Client: The target is the HTH-type transcriptional repressor AseR, from Alteromonadales.

Its sequence is: MTSQLTPIGLFKSLSDPIRLSIVMLLIAEKELCVCEFTEALDEIQPKISRNLALLKTAGLVVNRRQGQWIYYSINTQLPSWAKTVLSETYNGNKALVAGPLAKLNLVGKNEDRPQILCCGSTK

The starting nanobody is: QLQLVESGGGLVQAGGSLRLSCTASGSVELWGWFRQGPGKEREFVAYIKIKNSKTYYADSVKGRFTISRDNAKNTLYLQMNSLKSEDTAVYYCAAIGGLPPGAEVVWGKGTRVTVSS

The two are predicted to dock like this:
Amino acid sequence: MTSQLTPIGLFKSLSDPIRLSIVMLLIAEKELCVCEFTEALDEIQPKISRNLALLKTAGLVVNRRQGQWIYYSINTQLPSWAKTVLSETYNGNKALVAGPLAKLNLVGKNEDRPQILCCGSTK
Amino acid sequence: QLQLVESGGGLVQAGGSLRLSCTASGSVELWGWFRQGPGKEREFVAYIKIKNSKTYYADSVKGRFTISRDNAKNTLYLQMNSLKSEDTAVYYCAAIGGLPPGAEVVWGKGTRVTVSS
Repeated sequence: MTSQLTPIGLFKSLSDPIRLSIVMLLIAEKELCVCEFTEALDEIQPKISRNLALLKTAGLVVNRRQGQWIYYSINTQLPSWAKTVLSETYNGNKALVAGPLAKLNLVGKNEDRPQILCCGSTK
Repeated sequence: QLQLVESGGGLVQAGGSLRLSCTASGSVELWGWFRQGPGKEREFVAYIKIKNSKTYYADSVKGRFTISRDNAKNTLYLQMNSLKSEDTAVYYCAAIGGLPPGAEVVWGKGTRVTVSS
């Protein structure tokens, strides 16, 4: 089965507040794990995981495992027109994720955050 | 403008306890404690999400430090027990506050904690 991204597939994927925010965060931070998305976006993990799966099926994001964590990133094999849509959307709309990014940066650097956010929580 | 004022720092012997306070001048969404030891980068200590009261702790303080808040006084606390010399640092209160677009972290001026051995 081909997984080639179409314009309709791209815009359908971005036409959701959670998926748009996930993609914008990944443009800004390069890669994040599920716990980081849940903290940044103040959403429950099942909702974040479902939307990440939809983005992966659409070809917009990829994942990799490192230790006990799964990290998501923008698919580097996206066609240039799609990369341009994503970058221009971010550049013109940084306010969408300014709050979420401030939350993540307060907690720490990218590589340190999953241990704090998943293992450091009480209650 | 949101402002944060820390208090409660001081000199304490190892094994002792100390409670830090941080009073905010306005609404906060996320509120926490950070510290900077001599020659070190500022590091996370603990924070609390206001919406659901969920708390997070650095591994180095877990079980010894307790974060809490008093909504009526708009004040965040850090109860520090079983203090060690490595807890010596300037402790900072930090928050993300209620002004749109919410992009800015506000820091207090810090309160010094010295743990003598």

Consultant: All the structures and outcomes we discuss are model predictions, not experimental measurements.

Client: Numbering each chain sequentially, the first step is Y56N/G102Y in the nanobody. Y56, just past CDR2, hydrogen-bonds to target E39 and rests against L117 and S121. G102, in CDR3, grazes target A98, G99 and A102. Does the pair strengthen or weaken the complex?

Consultant: It weakens the predicted complex, so the starting design remains the baseline. The variant has no reliable placement. Losing the ring at 56 or crowding the target helix at 102 could each be responsible.

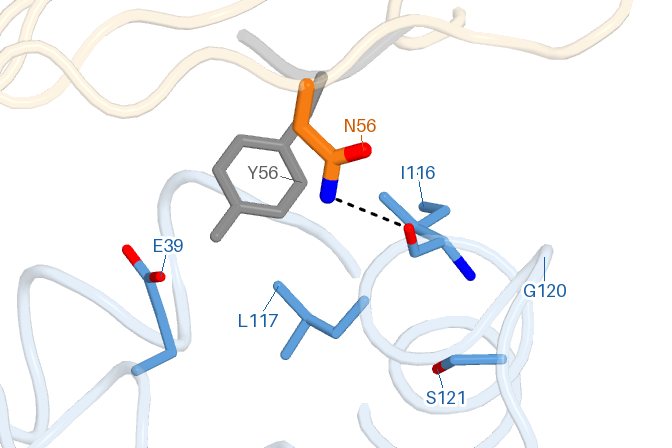
Y56N near target E39, L117 and S121, with the old side chain gray, the new one orange and target residues blue. Here and below, any dashes link polar atoms that lie close in one sampled model; the text goes by what most predictions agree on, which may be fewer bonds.

Client: Binder K54, in CDR2, just brushes target S121. Is K54R tolerated without loss of affinity?

Consultant: Yes, predicted affinity is about the same, and the baseline stays. The arginine's position is uncertain, but exchanging positive side chains at the rim probably matters little.

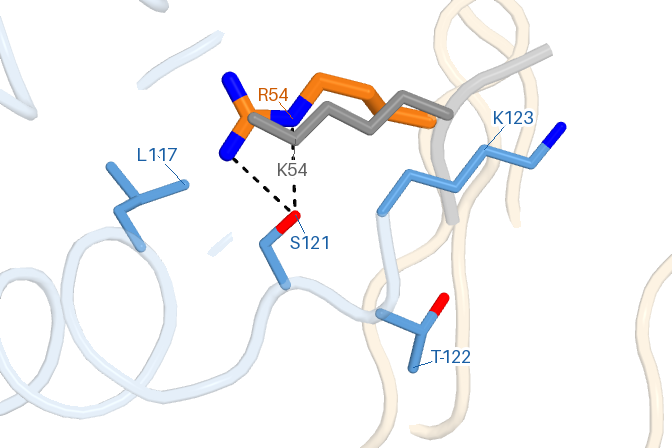
K54R beside target L117, S121, T122 and K123.

Client: Consider Y47H/V105I. Y47, just before CDR2, hydrogen-bonds to target E39 and lies against it, V107 and L117. V105, in CDR3, touches target L106. Does this raise, lower or preserve binding?

Consultant: It raises predicted binding, and both mutations enter the baseline. H47 keeps the bond to target E39, while I105 reaches target A102 as well as L106. Binder W31 now bonds to target E39 and meets L106 and V107, although binder L30 and K49 lose some packing. The smaller ring may let W31 settle in, and isoleucine may cover the helix better, but their effects cannot be separated.

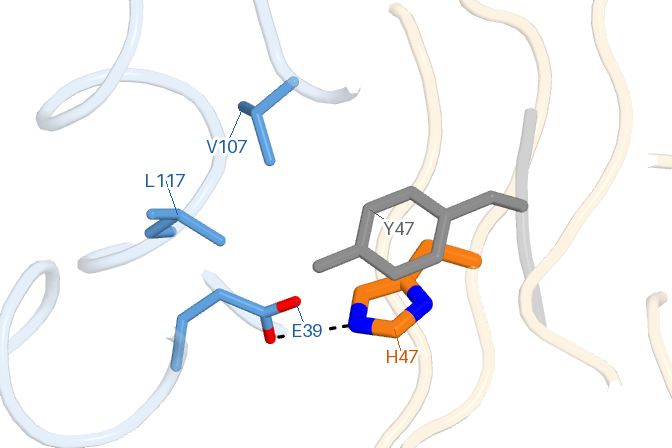
Y47H with target E39, V107 and L117.

Client: T55, at the end of CDR2, hydrogen-bonds to target S121 through both backbone and side chain. Does T55H strengthen or weaken the complex?

Consultant: It weakens the modelled complex and is dropped. No dependable pose emerges, though a bulky ring might disturb the close backbone pairing that threonine allows.

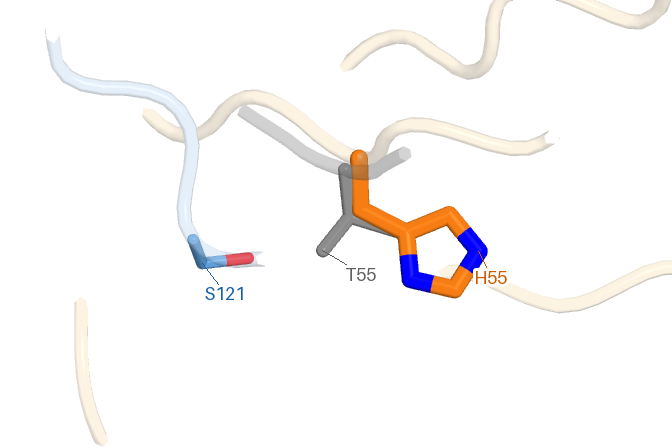
T55H laid onto the earlier design's pose, beside target S121.

Client: Binder Y56 now lies against target I116, L117 and G120. Is Y56W tolerated?

Consultant: No, predicted affinity is lost, so tyrosine stays. The new contacts are uncertain. Tryptophan may be too large for this patch, which suggests that being aromatic is not enough.

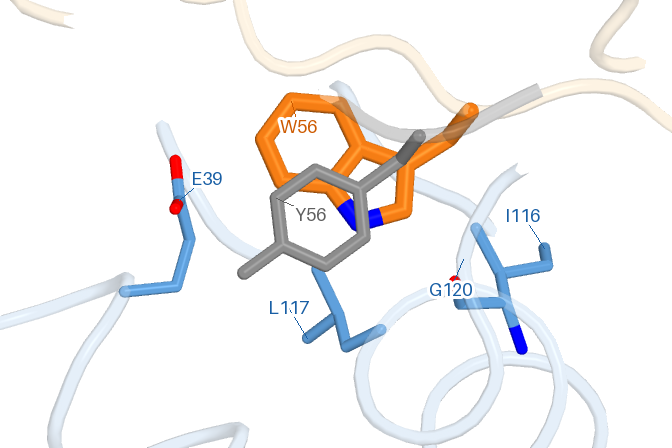
Y56W among target E39, I116, L117 and G120.

Client: Consider N52D, in CDR2, where the asparagine has no lasting contact with the target. Does it raise, lower or preserve binding?

Consultant: It raises computed binding and joins the baseline. D52 only skims target I44, but binder K49 gains a hydrogen bond to the backbone of target E43. Less favorably, binder E29 approaches the like-charged target D42, and binder I96 leaves target L106. The benefit may be indirect, with aspartate helping to arrange a lysine-rich loop.

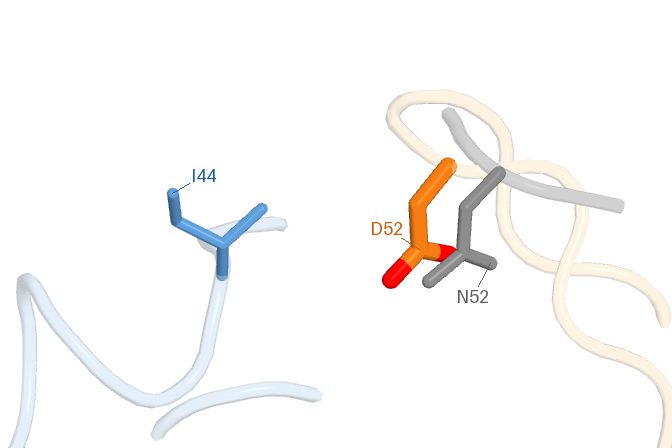
N52D next to target I44.

Client: Binder I105 sits against target A102 and L106. Does I105M strengthen or weaken the complex?

Consultant: It greatly weakens the predicted complex, and isoleucine is kept. The variant cannot be placed with confidence. A compact, branched side chain plausibly fits this helix face better than a long, flexible one.

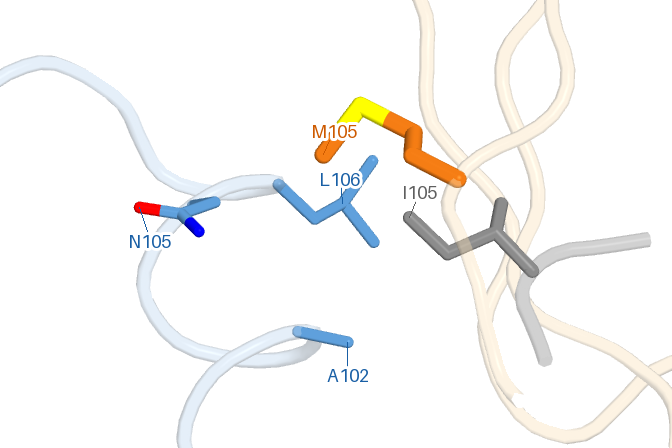
I105M with target A102, N105 and L106.

Client: Next is K51W/Y56M. K51, in CDR2, contacts target D42 and E43, with a hydrogen bond from its backbone to the first and a salt bridge to the second. Y56 leans on target I116 and L117. Is the pair tolerated?

Consultant: No, expected affinity falls sharply, and neither mutation is kept. There is no trustworthy pose. The pair removes both a positive charge beside acidic residues and a ring beside hydrophobic ones, and either loss could hurt.

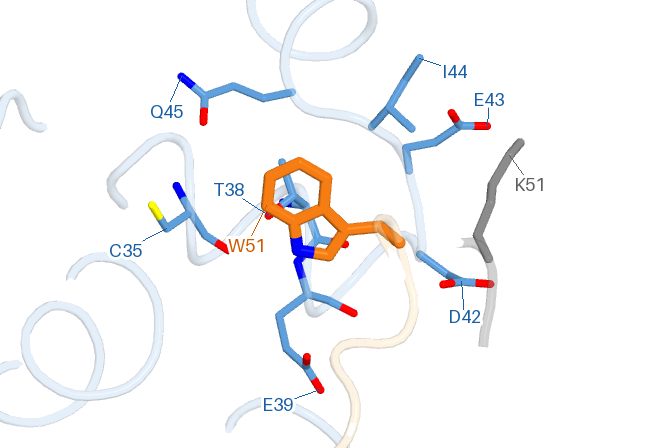
K51W laid onto the earlier design's pose, near target E39, D42, E43 and I44.

Client: Consider Y56S alone, at that same contact with target I116 and L117. Does it raise, lower or preserve binding?

Consultant: It lowers predicted binding severely, so Y56 stays. No clear pose results, but serine is probably too short and polar to cover those side chains. Together with the tryptophan result, this suggests that tyrosine's size and shape matter.

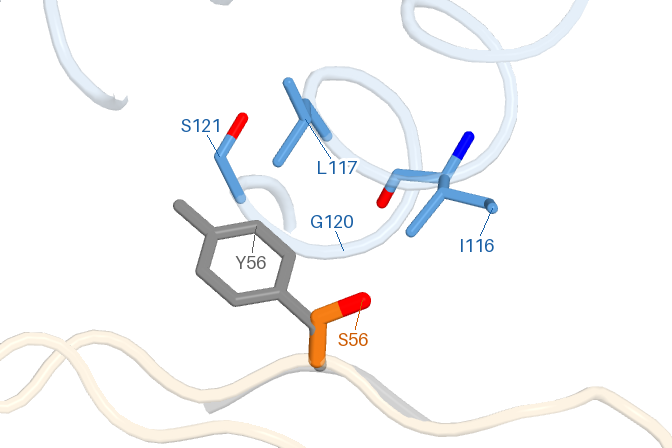
Y56S laid onto the earlier design's pose, with target I116, L117, G120 and S121.

Client: W31, in CDR1, hydrogen-bonds to target E39 and touches L106 and V107, while binder I105 meets target A102 and L106. Does W31M/I105V strengthen or weaken the complex?

Consultant: It weakens the computed complex by a wide margin, and the baseline holds. Without a reliable pose, neither mutation can be singled out. Methionine lacks tryptophan's hydrogen-bond donor, and shrinking both residues may leave target L106 poorly covered.

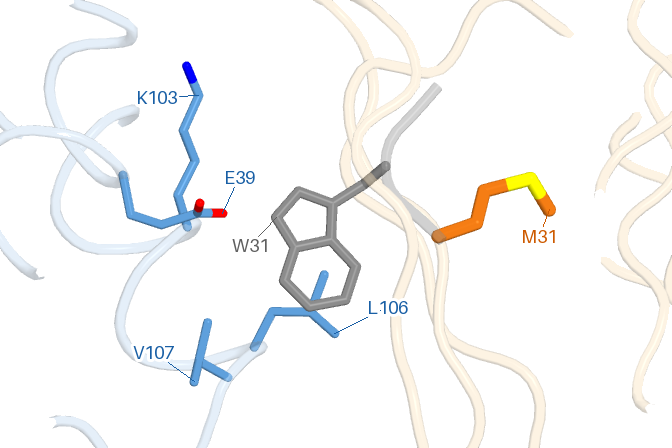
W31M facing target E39, K103, L106 and V107.

Client: T55H comes up again, now that binder T55 only grazes target G120. Is it tolerated on this baseline?

Consultant: No, much of the predicted affinity is lost, and threonine remains. The variant's placement is unresolved, and so faint a contact does not explain the loss. Threonine may support the nanobody's own strand.

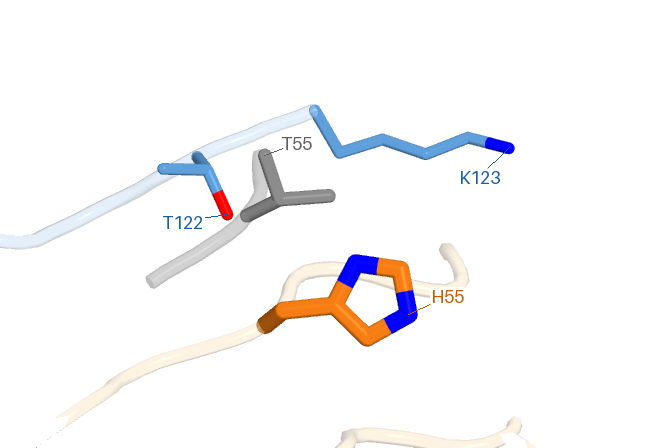
T55H near target T122 and K123.

Client: Consider L30R, in CDR1. The leucine currently has no consistent contact with the target. Does the mutation raise, lower or preserve binding?

Consultant: It raises predicted binding and is carried forward. R30 forms a salt bridge with target D42, hydrogen-bonds to the backbone of target E39, and lies along target K103 and L106, despite the lysine's like charge.

The pose shifts too. Binder E41 pairs with target K109, binder F44 meets target V107, and binder H47 meets target L106, while binder W31 gives up its hydrogen bond and packing. Arginine seems suited to spanning the acidic patch and the neighboring helix.

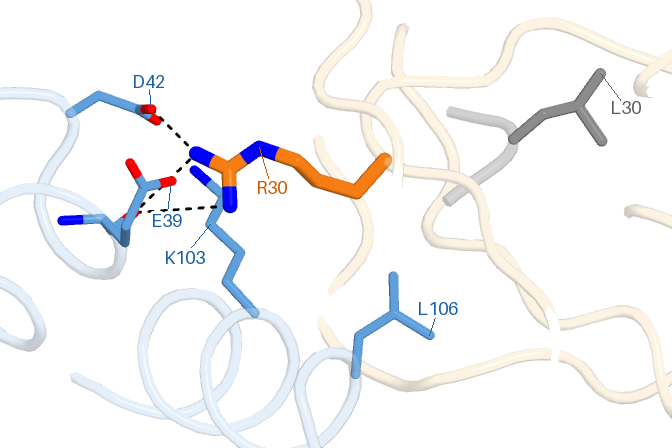
L30R with target E39, D42, K103 and L106, the old binder laid onto the new pose.

Client: E29, in CDR1, forms a salt bridge with target K103 but sits near the acidic D42. Binder A94, at the base of CDR3, scarcely reaches target L106. Does E29Y/A94I strengthen or weaken the complex?

Consultant: It weakens the modelled complex markedly and is discarded. With no convincing pose, the cause could be the lost salt bridge, crowding by isoleucine, or both.

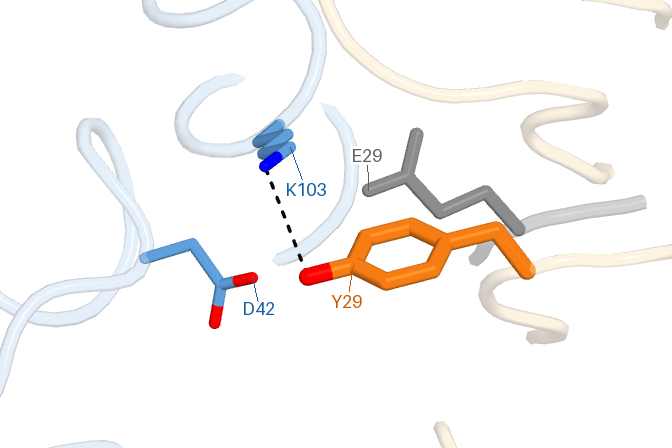
E29Y with target D42 and K103.

Client: Binder G102 lightly brushes target G99. Is G102D tolerated?

Consultant: Yes, with predicted affinity essentially unchanged, so the baseline keeps glycine. Aspartate makes the same glancing contact and apparently finds no partner for its charge.

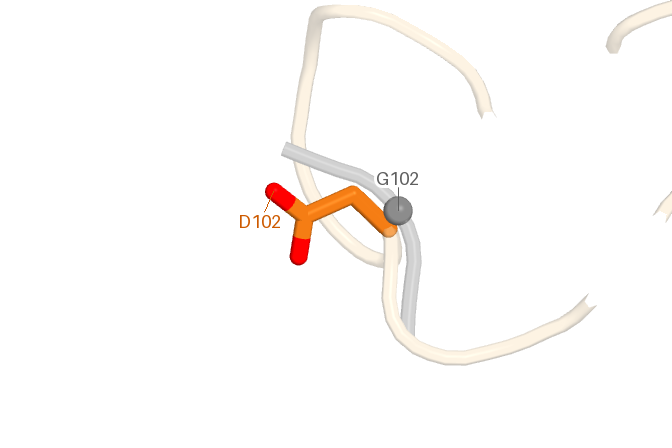
G102D, with no target residue close enough to be drawn.

Client: Consider K54R on this baseline, where the lysine skims target S121 and T122. Does it raise, lower or preserve binding?

Consultant: It roughly preserves computed binding and is not adopted. Arginine makes no persistent contact, again suggesting a peripheral position.

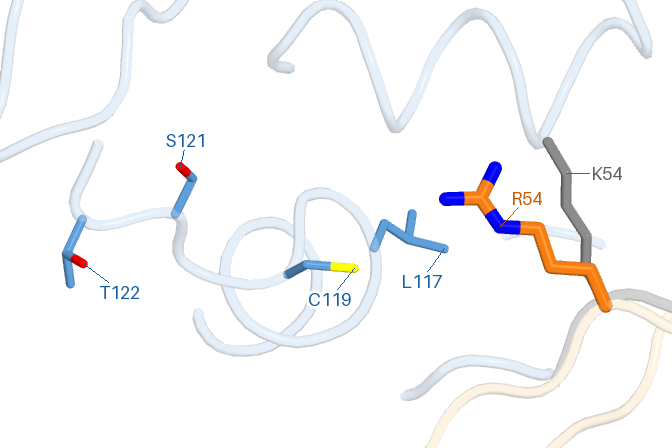
K54R near target L117, C119, S121 and T122.

Client: Binder R30 links target E39 and D42 with K103 and L106. Does R30H strengthen or weaken the complex?

Consultant: It weakens the predicted complex, so arginine stays. Histidine retains only the packing against target K103. Binder E29 also moves away from target K103 and D42, and binder Y56 from target S121. Shorter and mostly neutral, histidine probably cannot engage the acidic patch from here.

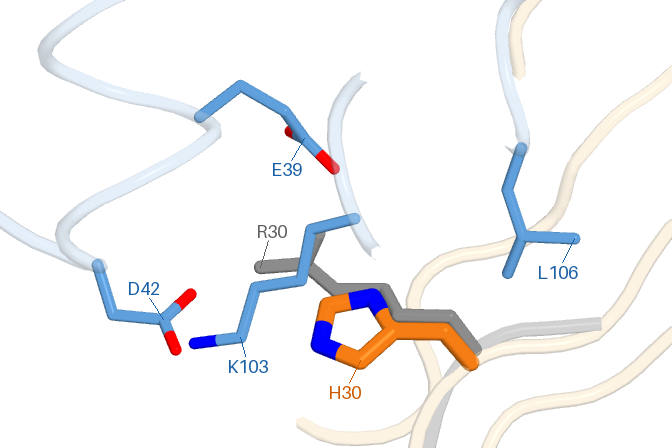
R30H with target E39, D42, K103 and L106.

Client: Binder W31 now only grazes target L106, and K49, in CDR2, forms salt bridges with target E39 and D42. Is W31M/K49H tolerated?

Consultant: Yes, and predicted affinity even improves, making this the baseline. M31 likewise just brushes target L106. H49 trades the salt bridges for a hydrogen bond and packing with target E39, while binder R30 now pairs with both acids, perhaps making the lysine's charge dispensable.

Neither mutation can take sole credit. W31M may be acceptable here because tryptophan's contacts have already faded, or because binder I105 is retained this time.

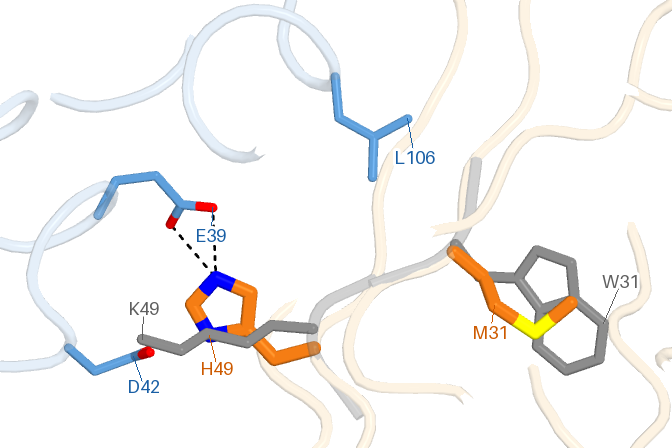
W31M/K49H beside target E39, D42 and L106.

Client: Consider R30T. The arginine has those salt bridges to target E39 and D42 and still lies along K103 and L106. Does the mutation raise, lower or preserve binding?

Consultant: It lowers expected binding steeply and is not kept. Threonine touches only target L106, so the missing charge and reach are the likely cause.

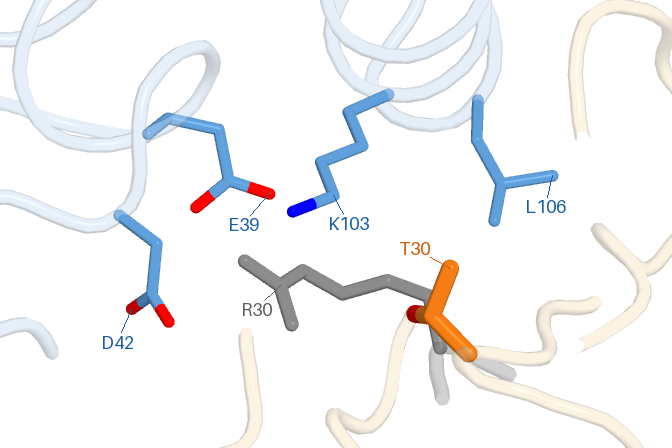
R30T near target E39, D42, K103 and L106.

Client: R30L replaces that same bridging arginine with the original leucine. Does it strengthen or weaken the complex?

Consultant: It greatly weakens the predicted complex, and R30 remains. Leucine keeps the packing against target K103 and L106 but forms no salt bridges. Binder H47 loses its bond to target E39 and its contact with L106, though binder K51 gains a salt bridge to target D42. Hydrophobic contact alone appears insufficient at position 30.

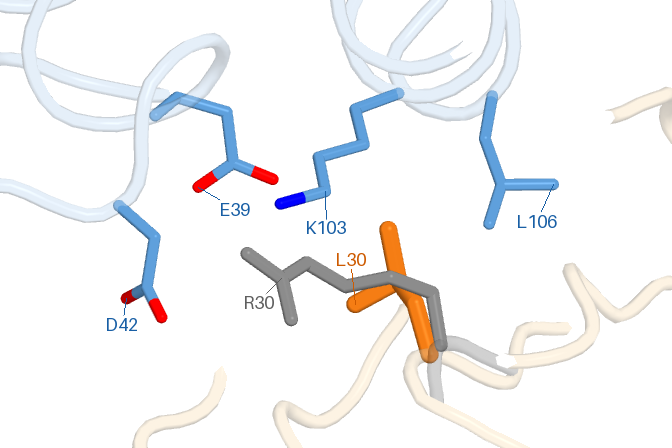
R30L among target E39, D42, K103 and L106.

Client: Which design is best overall?

Consultant: The one carrying L30R/W31M/Y47H/K49H/N52D/V105I. It is predicted to bind far better than the start, and its interface is modelled with confidence.

Its sequence is: QLQLVESGGGLVQAGGSLRLSCTASGSVERMGWFRQGPGKEREFVAHIHIKDSKTYYADSVKGRFTISRDNAKNTLYLQMNSLKSEDTAVYYCAAIGGLPPGAEIVWGKGTRVTVSS

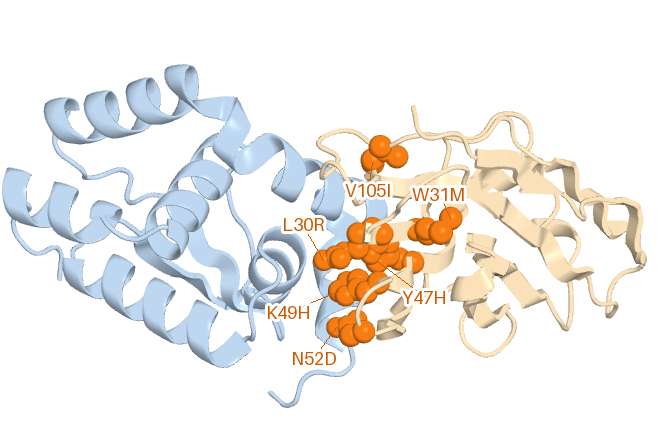
The whole final complex, with the target pale blue, the binder pale orange and side chains that differ from the start as orange spheres.

Client: What does this target want from a binder?

Consultant: The predictions favor engaging its acidic patch and hydrophobic surfaces together. For target E39 and D42, they favor a long, positive arginine at binder position 30. Histidines at 47 and 49 supply hydrogen bonds to target E39, though each arrives alongside another mutation.

On the target helix bearing A102, L106 and V107, they favor hydrophobic cover, provided by binder F34, F44, I96 and a branched I105. Binder E29 and E41 flank this with salt bridges to target K103 and K109. Against target I116 and L117, they favor tyrosine at binder position 56. Aspartate at 52 and threonine at 55 seem to help indirectly.

In the binder, they argue against shorter, uncharged residues at 30, histidine at 55, smaller or bulkier replacements at 56, and methionine at 105. At the rim, K54R and G102D bring no predicted gain.